The starting design was an 85-residue minibinder that rested its second and fourth helices against the target, a Sel1 repeat-containing protein from Pseudomonadaceae.

Target: MHDITDTESVIREAERLLDEGDPQVARSILAPYVAQRVPAALFLYSSVSAPGEGIEAFERRSFEMLSEAAELGYAPAITALAKCFDTGDRVEQDCQRAAILFEQAAACGHPQAKLYHGLNLFYGSNGIRADRKEAIRLLQEAAAEGVQDERTSLS

Starting binder: MLTKENLEALKILLKGDPNWLASLIKRLEKVQKKINEKKAYGLQEDINKKFAEFVEKFKGKKIDVSDVHKFVKDIVDIVFSYPNQ

Structure prediction before any mutation:
């Protein structure tokens, strides 16, 4: 098992490499951590194509690895999976399942998921029973962490 | 989001990659349904800007499947920046 400090630095470096348009280097440094099923590595690796990988194979593998990272409890992956179900991207649209996933990611502390679960609680949307008091609490927590409800929140 | 202008821009950009074009359009059509449900003021303008950025960034360049994937994710993120109606 890799040292936690080493893992965190590799994840940050992989993120920079993906932003800089160097995905094959990111893929290479992530590979040992994917082999050990490190959730953050699974999540980042899911967005990178393998050499010679066809589009259909990529989409299947990418969704499978995203789903695995989410199953392991990685909140950013749970949030991303929720968005797939909410929009129907690569899966049959299921807004109720998306709402449950946002609730799970919010419970793990993910700020953006707190926003979306809080909105579902406020309005009673997507099969979530309304609870205005809890909704306000979550929305305030998300705002304190830099995430807000509005069109102008482009973070 | 798949306005006539945005669709034509993608067709020109991905002219040599019909499988990528078809895959991208399929994913965007799914997201289009969500966009129609929101009916949010300003959403289409933000999407148009993202389309223009994507086309300009990759004009005359090789596009990888991961670039297409990121573009769809960016569109989804824009959609999520708007509240449900």
């Amino acid at each position: 098992m890799h040292d936690i400090t080493d893992t965190e630095s590799v994840i940050r470096e992989a993120e920079r490499l993906l932003d800089e348009g160097d995905p094959q280097v990111a893929r290479s440094i992530l590979a040992p951590y994917v082999a050990q099923r490190v959730p953050a590595a699974l999540f980042l690796y899911s967005s990178v194509s393998a050499p010679g990988e066809g589009i259909e194979a990529f989409e299947r593998r990418s969704f499978e690895m995203l789903s695995e990272a989410a199953e392991l409890g990685y909140a950013p992956a749970i949030t991303a999976l929720a968005k797939c179900f909410d929009t129907g991207d690569r899966v049959e649209q299921d807004c109720q399942r998306a709402a449950i996933l946002f609730e799970q990611a919010a419970a793990c502390g993910h700020p953006q998921a707190k926003l979306y679960h809080g909105l579902n609680l406020f309005y009673g949307s997507n099969g979530i029973r309304a609870d205005r008091k809890e909704a306000i609490r979550l929305l305030q927590e998300a705002a304190a962490e830099g995430v807000q409800d509005e069109r102008t929140s482009l973070s | 989001m798949l306005t006539k202008e945005n669709l034509e821009a993608l067709k020109i950009l991905l002219k040599g990659d019909p499988n990528w074009l078809a895959s991208l359009i399929k994913r965007l059509e799914k997201v289009q349904k969500k966009i129609n449900e929101k009916k949010a003021y300003g959403l289409q303008e933000d999407i148009n800007k993202k389309f223009a950025e994507f086309v300009e960034k990759f004009k005359g360049k090789k596009i990888d499947v991961s670039d297409v994937h990121k573009f769809v994710k960016d569109i989804v993120d824009i959609v999520f920046s708007y509240p449900n109606q």

All structures and binding outcomes here were computed, not measured.

Binder Trp20, Val65 and His69 covered a hydrophobic patch around target Ile55 and Phe58. Binder Arg27, Lys34 and Asp77 paired with opposite charges on the target, while Val76 and Phe80 lay against target Lys83 and Thr87. Each mutant was built on the baseline, the best design up to that point, and every edit was in the binder.

## Mutant 1: Arg27 to Ala, Asp64 to Leu

Arg27, in helix 2, formed a salt bridge with target Asp89 and lay against target Arg90; Asp64, in a loop, hydrogen-bonded to target Ser49. The mutant was predicted to bind far worse. It could not be placed reliably, perhaps because both polar contacts were removed, but neither edit was tested alone.

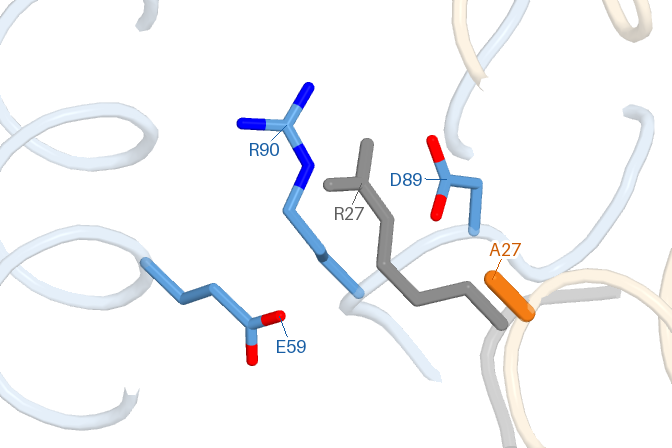
Arg27 to Ala on the baseline pose, with the old side chain gray, the new one orange, and target Glu59, Asp89 and Arg90 blue. Here and below, any dashes link polar atoms that lie close in one sampled model; some don't hold up in repeat predictions, and the text doesn't count them.

## Mutant 2: Asp77 to Lys

Asp77, in helix 4, formed a salt bridge with target Lys83. In predicted binding, the advantage went to the baseline. Lys77 only grazed target Gln112 and Glu150, so losing the charge pair was the likely cost.

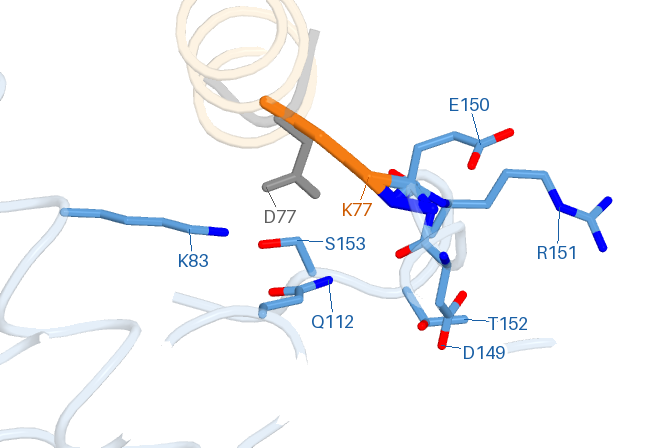
Asp77 to Lys, with target Lys83, Gln112 and Glu150.

## Mutant 3: Val65 to Pro

Val65, at the start of helix 4, rested on target Ile55 and Phe58. Modelling suggested better binding, and this mutant became the baseline. Pro65 kept both contacts and added target Ser49, whose hydrogen bonding passed from binder Asp64 to Ser66. Binder Arg27 also gained a salt bridge with target Glu59. Proline suits a helix's first turn and may have steadied this segment.

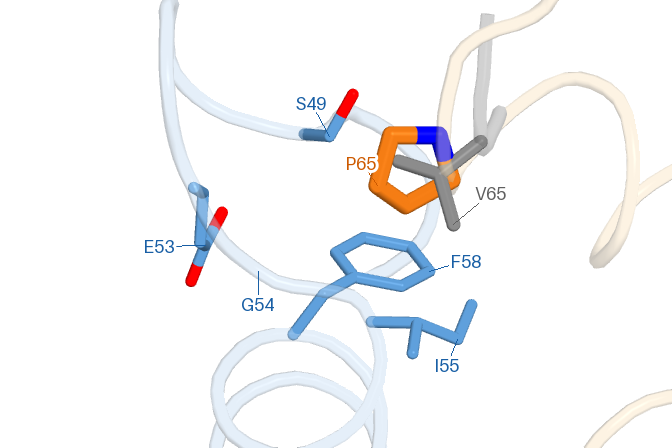
Val65 to Pro, with target Ser49, Ile55 and Phe58.

## Mutant 4: Lys34 to Glu

Lys34, in helix 2, touched target Thr87 and formed a salt bridge with target Asp86. With glutamate there, binding was expected to fall far below the baseline. No dependable complex emerged, plausibly because attraction to Asp86 had become repulsion.

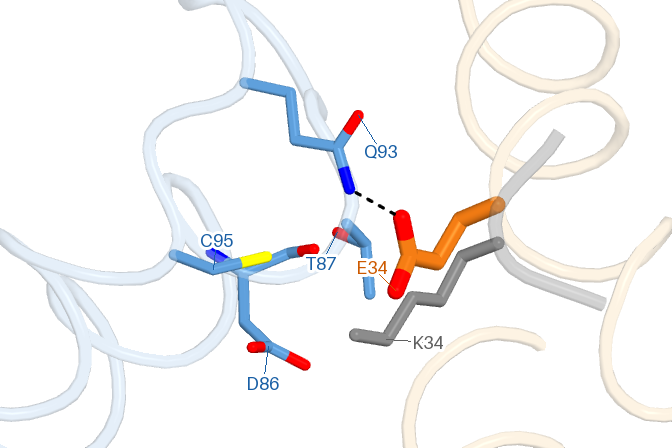
Lys34 to Glu, with target Asp86 and Thr87.

## Mutant 5: Asp77 to Leu

Asp77 still paired with target Lys83. The leucine mutant was predicted to bind far worse. Leu77 merely brushed target Lys83, Gln112 and Tyr116, and binder Ser66 lost its backbone hydrogen bond to target Ser49. Both replacements at this position pointed to a need for negative charge.

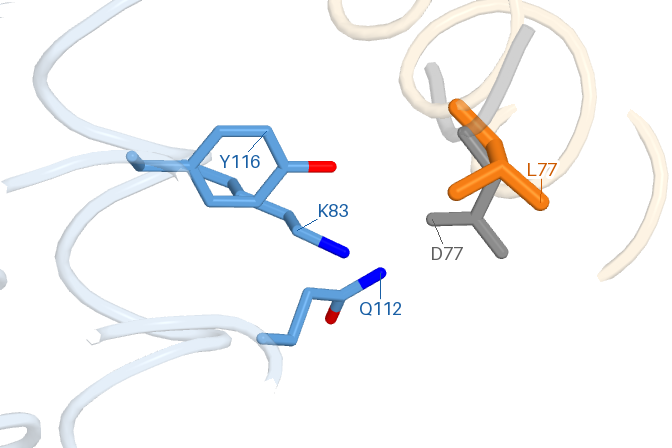
Asp77 to Leu, with target Lys83, Gln112 and Tyr116.

## Mutant 6: Val72 to Arg, Pro83 to Asp

Val72, in helix 4, grazed target Asp89; Pro83, in the tail loop, lay against target Arg151 and Thr152. The computed comparison strongly favored the baseline. The mutant's placement was uncertain, so contacts could not show which new charge mattered.

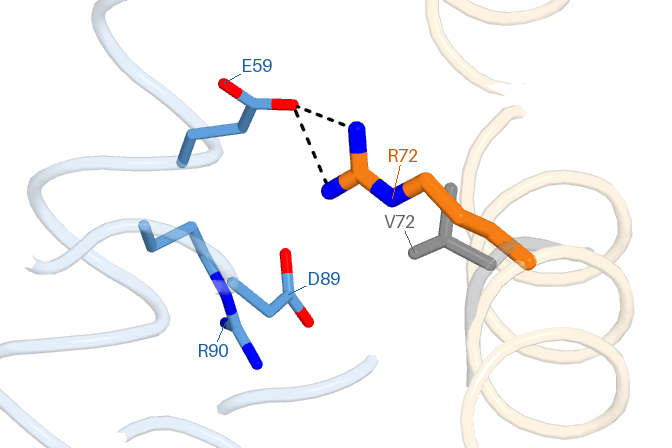
Val72 to Arg, with target Glu59, Asp89 and Arg90.

## Mutant 7: Ile12 to Glu, Phe80 to Leu

Ile12, in helix 1, had no lasting target contact; Phe80, in helix 4, touched target Lys83, Asp86, Thr87, Phe102 and Tyr116. The calculation suggested better binding, and both edits were carried forward. Glu12 stayed off the interface, while Leu80 kept target Lys83, Thr87 and Tyr116. The smaller side chain may have fitted more easily, but the two edits could not be separated.

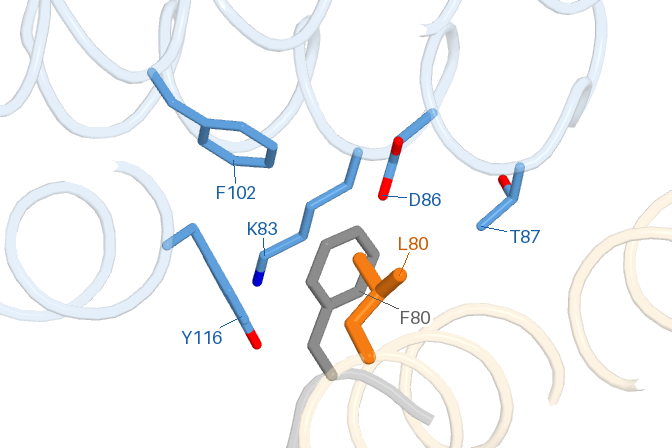
Phe80 to Leu, with target Lys83, Thr87, Phe102 and Tyr116.

## Mutant 8: Tyr82 to Ile

Tyr82, in the tail, made no consistent target contact in this baseline. Binding was expected to stay about level, and the edit was not kept. Ile82 and binder Ser81 met target Glu150, but the loss of binder Ser66's backbone hydrogen bond may have offset such gains.

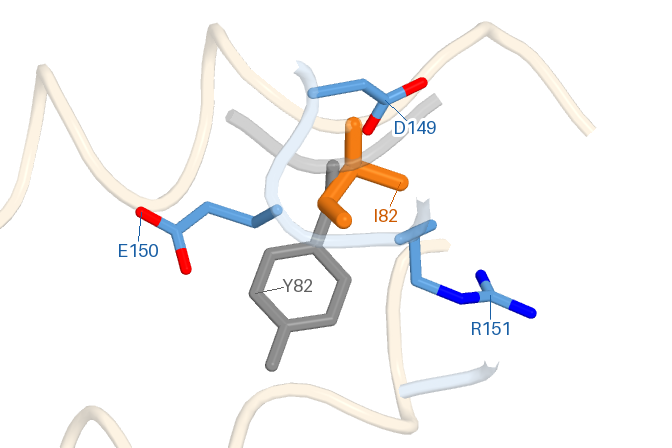
Tyr82 to Ile, with target Asp149, Glu150 and Arg151.

## Mutant 9: Lys30 to Arg

Lys30, in helix 2, leaned on target Gly88. The mutant was predicted to bind about as well, so lysine stayed. Arg30 kept that contact and hydrogen-bonded to the backbone of target Val91, apparently to little effect.

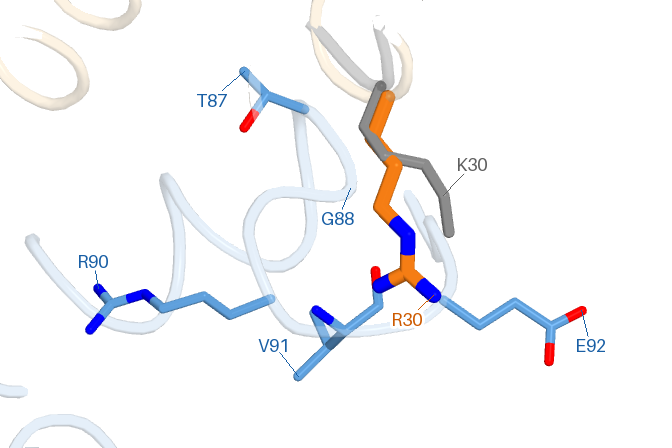
Lys30 to Arg, with target Gly88 and Val91.

## Mutant 10: Lys34 to Asn, Pro83 to Asp

Lys34 paired with target Asp86 and touched Thr87; Pro83 had no stable target contact in this baseline. Predicted binding favored the baseline by a wide margin. No reliable arrangement was found. Losing the salt bridge was a plausible cause, though Asp83 had also appeared in mutant 6 and may have contributed.

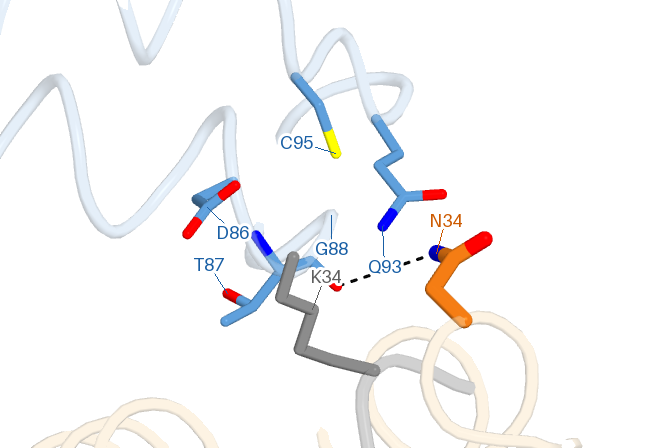
Lys34 to Asn, with target Asp86 and Thr87.

## Mutant 11: Trp20 to Met

Trp20, in helix 2, lay against target Ile55. Modelling pointed to better binding, and Met20 joined the baseline. Methionine only brushed Ile55, and binder Val68 lost its contact with that residue. The contacts did not explain the gain, though the bulky ring may have crowded the patch.

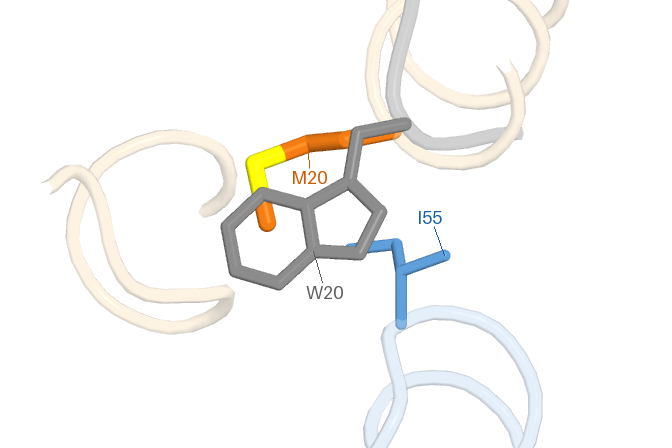
Trp20 to Met, with target Ile55.

## Mutant 12: Tyr41 to Trp

Tyr41, in a loop, lightly touched target Arg151. Binding was expected to remain near the baseline, which was retained. Trp41 found no regular target partner, suggesting a peripheral position.

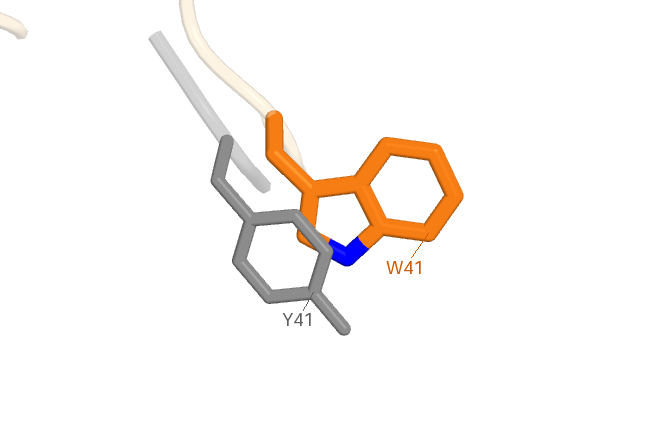
Tyr41 to Trp, with no target residue close enough to draw.

## Mutant 13: Asp64 to Phe, Gln85 to His

Asp64 now only grazed target Ser49, and the terminal Gln85 had no lasting target contact. The mutant was predicted to bind about equally well, and neither edit was kept. Both new residues were as uninvolved as the old, which probably explained the tie.

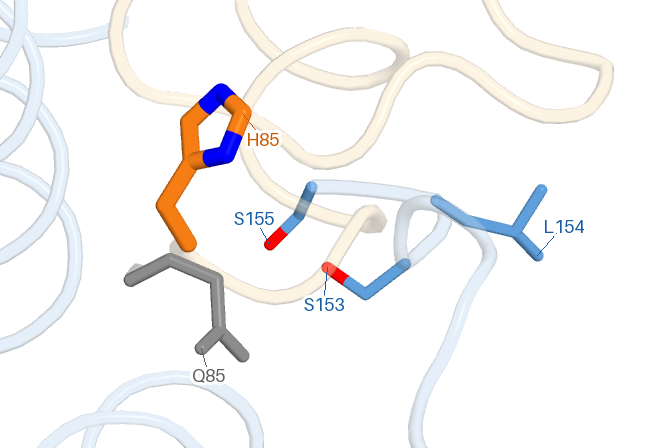
Gln85 to His, with target Ser153, Leu154 and Ser155.

## Mutant 14: Tyr41 to Thr

This edit removed the ring that brushed target Arg151. The computed comparison was roughly a tie, leaving the baseline unchanged. Thr41 made no consistent target contact, so size seemed to matter little here.

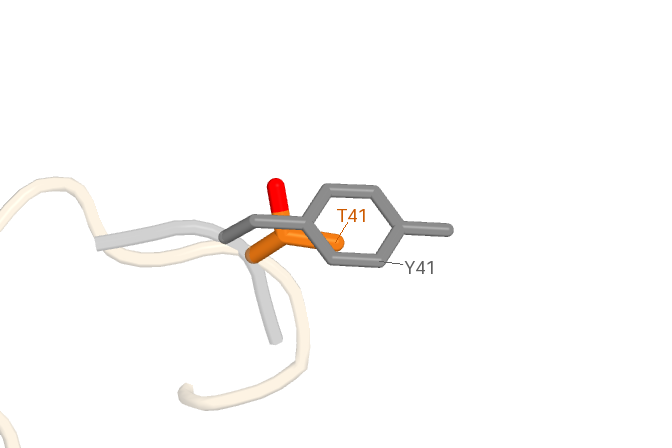
Tyr41 to Thr, with no target residue within drawing range.

## Mutant 15: Arg27 to Val

Arg27 bridged target Glu59 and Asp89, despite lying beside the like charge of target Arg90. The calculation suggested much poorer binding. The mutant could not be positioned with confidence, presumably because short, uncharged valine could engage neither acid.

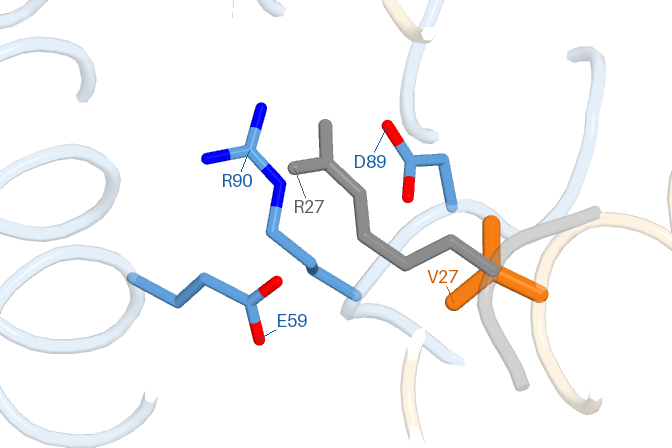
Arg27 to Val on the baseline pose, with target Glu59, Asp89 and Arg90.

## Mutant 16: Arg27 to His, Leu80 to Tyr

Arg27 held the same two acids, and Leu80 touched target Lys83, Asp86, Thr87 and Tyr116. Binding was expected to drop sharply from the baseline. His27 replaced both salt bridges with hydrogen bonds, while Tyr80 reached target Phe102 and hydrogen-bonded to target Asp86. Lost charge, added bulk or both may have been responsible.

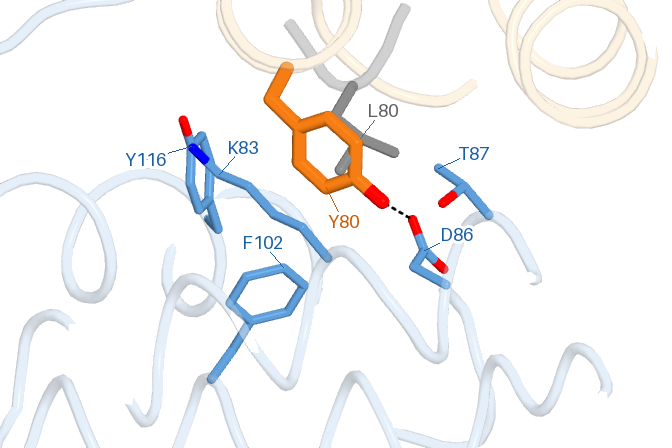
Leu80 to Tyr, with target Asp86, Phe102 and Tyr116.

## Mutant 17: Pro83 to Phe

Pro83 now nestled against target Tyr123, Arg151 and Thr152. The mutant was predicted to bind far worse. Phe83 held none of these contacts, and binder Val76 lost target Lys83 and Thr87, although new hydrogen bonds formed elsewhere. Proline's compact, rigid ring may have shaped the tail to fit.

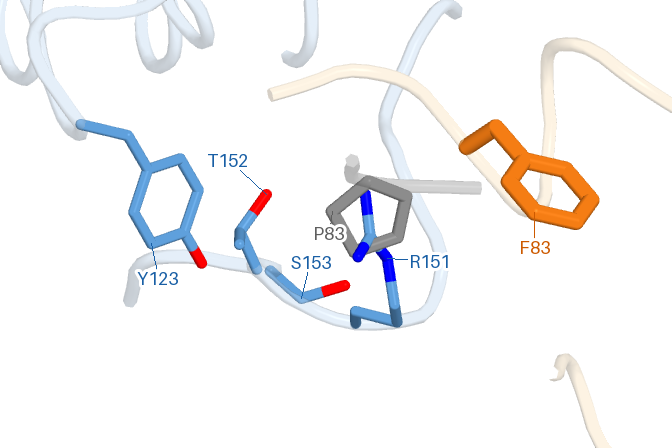
Pro83 to Phe, with target Tyr123, Arg151 and Thr152.

## Mutant 18: Met20 to Leu

Met20 made only glancing contact with target Ile55. Predicted binding was about even with the baseline, so methionine stayed. Leu20 sat more fully against Ile55, suggesting that either medium-sized hydrophobic side chain would serve.

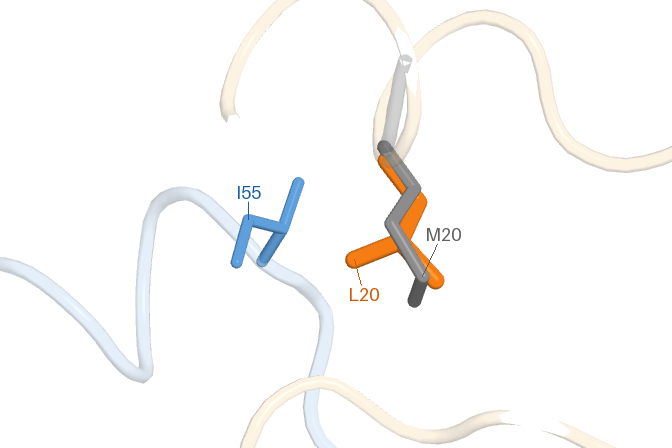
Met20 to Leu, with target Ile55.

## What the predictions favored

The best design overall was mutant 11, which carried Ile12 to Glu, Trp20 to Met, Val65 to Pro and Phe80 to Leu. It was predicted to bind far better than the start, with a confidently modelled interface.

Final binder: MLTKENLEALKELLKGDPNMLASLIKRLEKVQKKINEKKAYGLQEDINKKFAEFVEKFKGKKIDPSDVHKFVKDIVDIVLSYPNQ

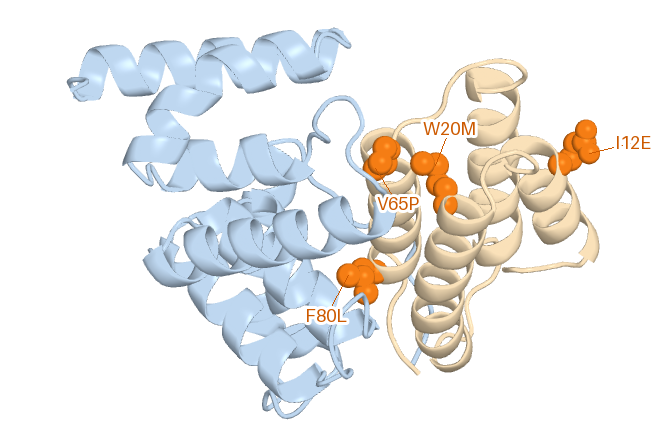
The final complex, with the target pale blue, the binder pale orange and side chains that differ from the start as orange spheres.

The predictions favored three matched charges on the binder: arginine at 27 for target Glu59 and Asp89, lysine at 34 for target Asp86, and aspartate at 77 for target Lys83. Around target Ile55 and Phe58, they preferred proline at binder position 65 and methionine or leucine at 20. Leucine at 80 appeared to suit the surface by target Thr87 and Tyr116, though it arrived together with Glu12, and proline at 83 suited the tail's contact with target Tyr123 and Arg151. Binder Ser23, Ser66, His69 and Val76 also supported the interface but were never edited.

The replacements tried at binder positions 30, 41, 82 and 85, and phenylalanine at 64, made little predicted difference, even when they added contacts. The changes to avoid were neutralizing or reversing any of the three charges and replacing Pro83, since every mutant that did so was predicted to bind worse.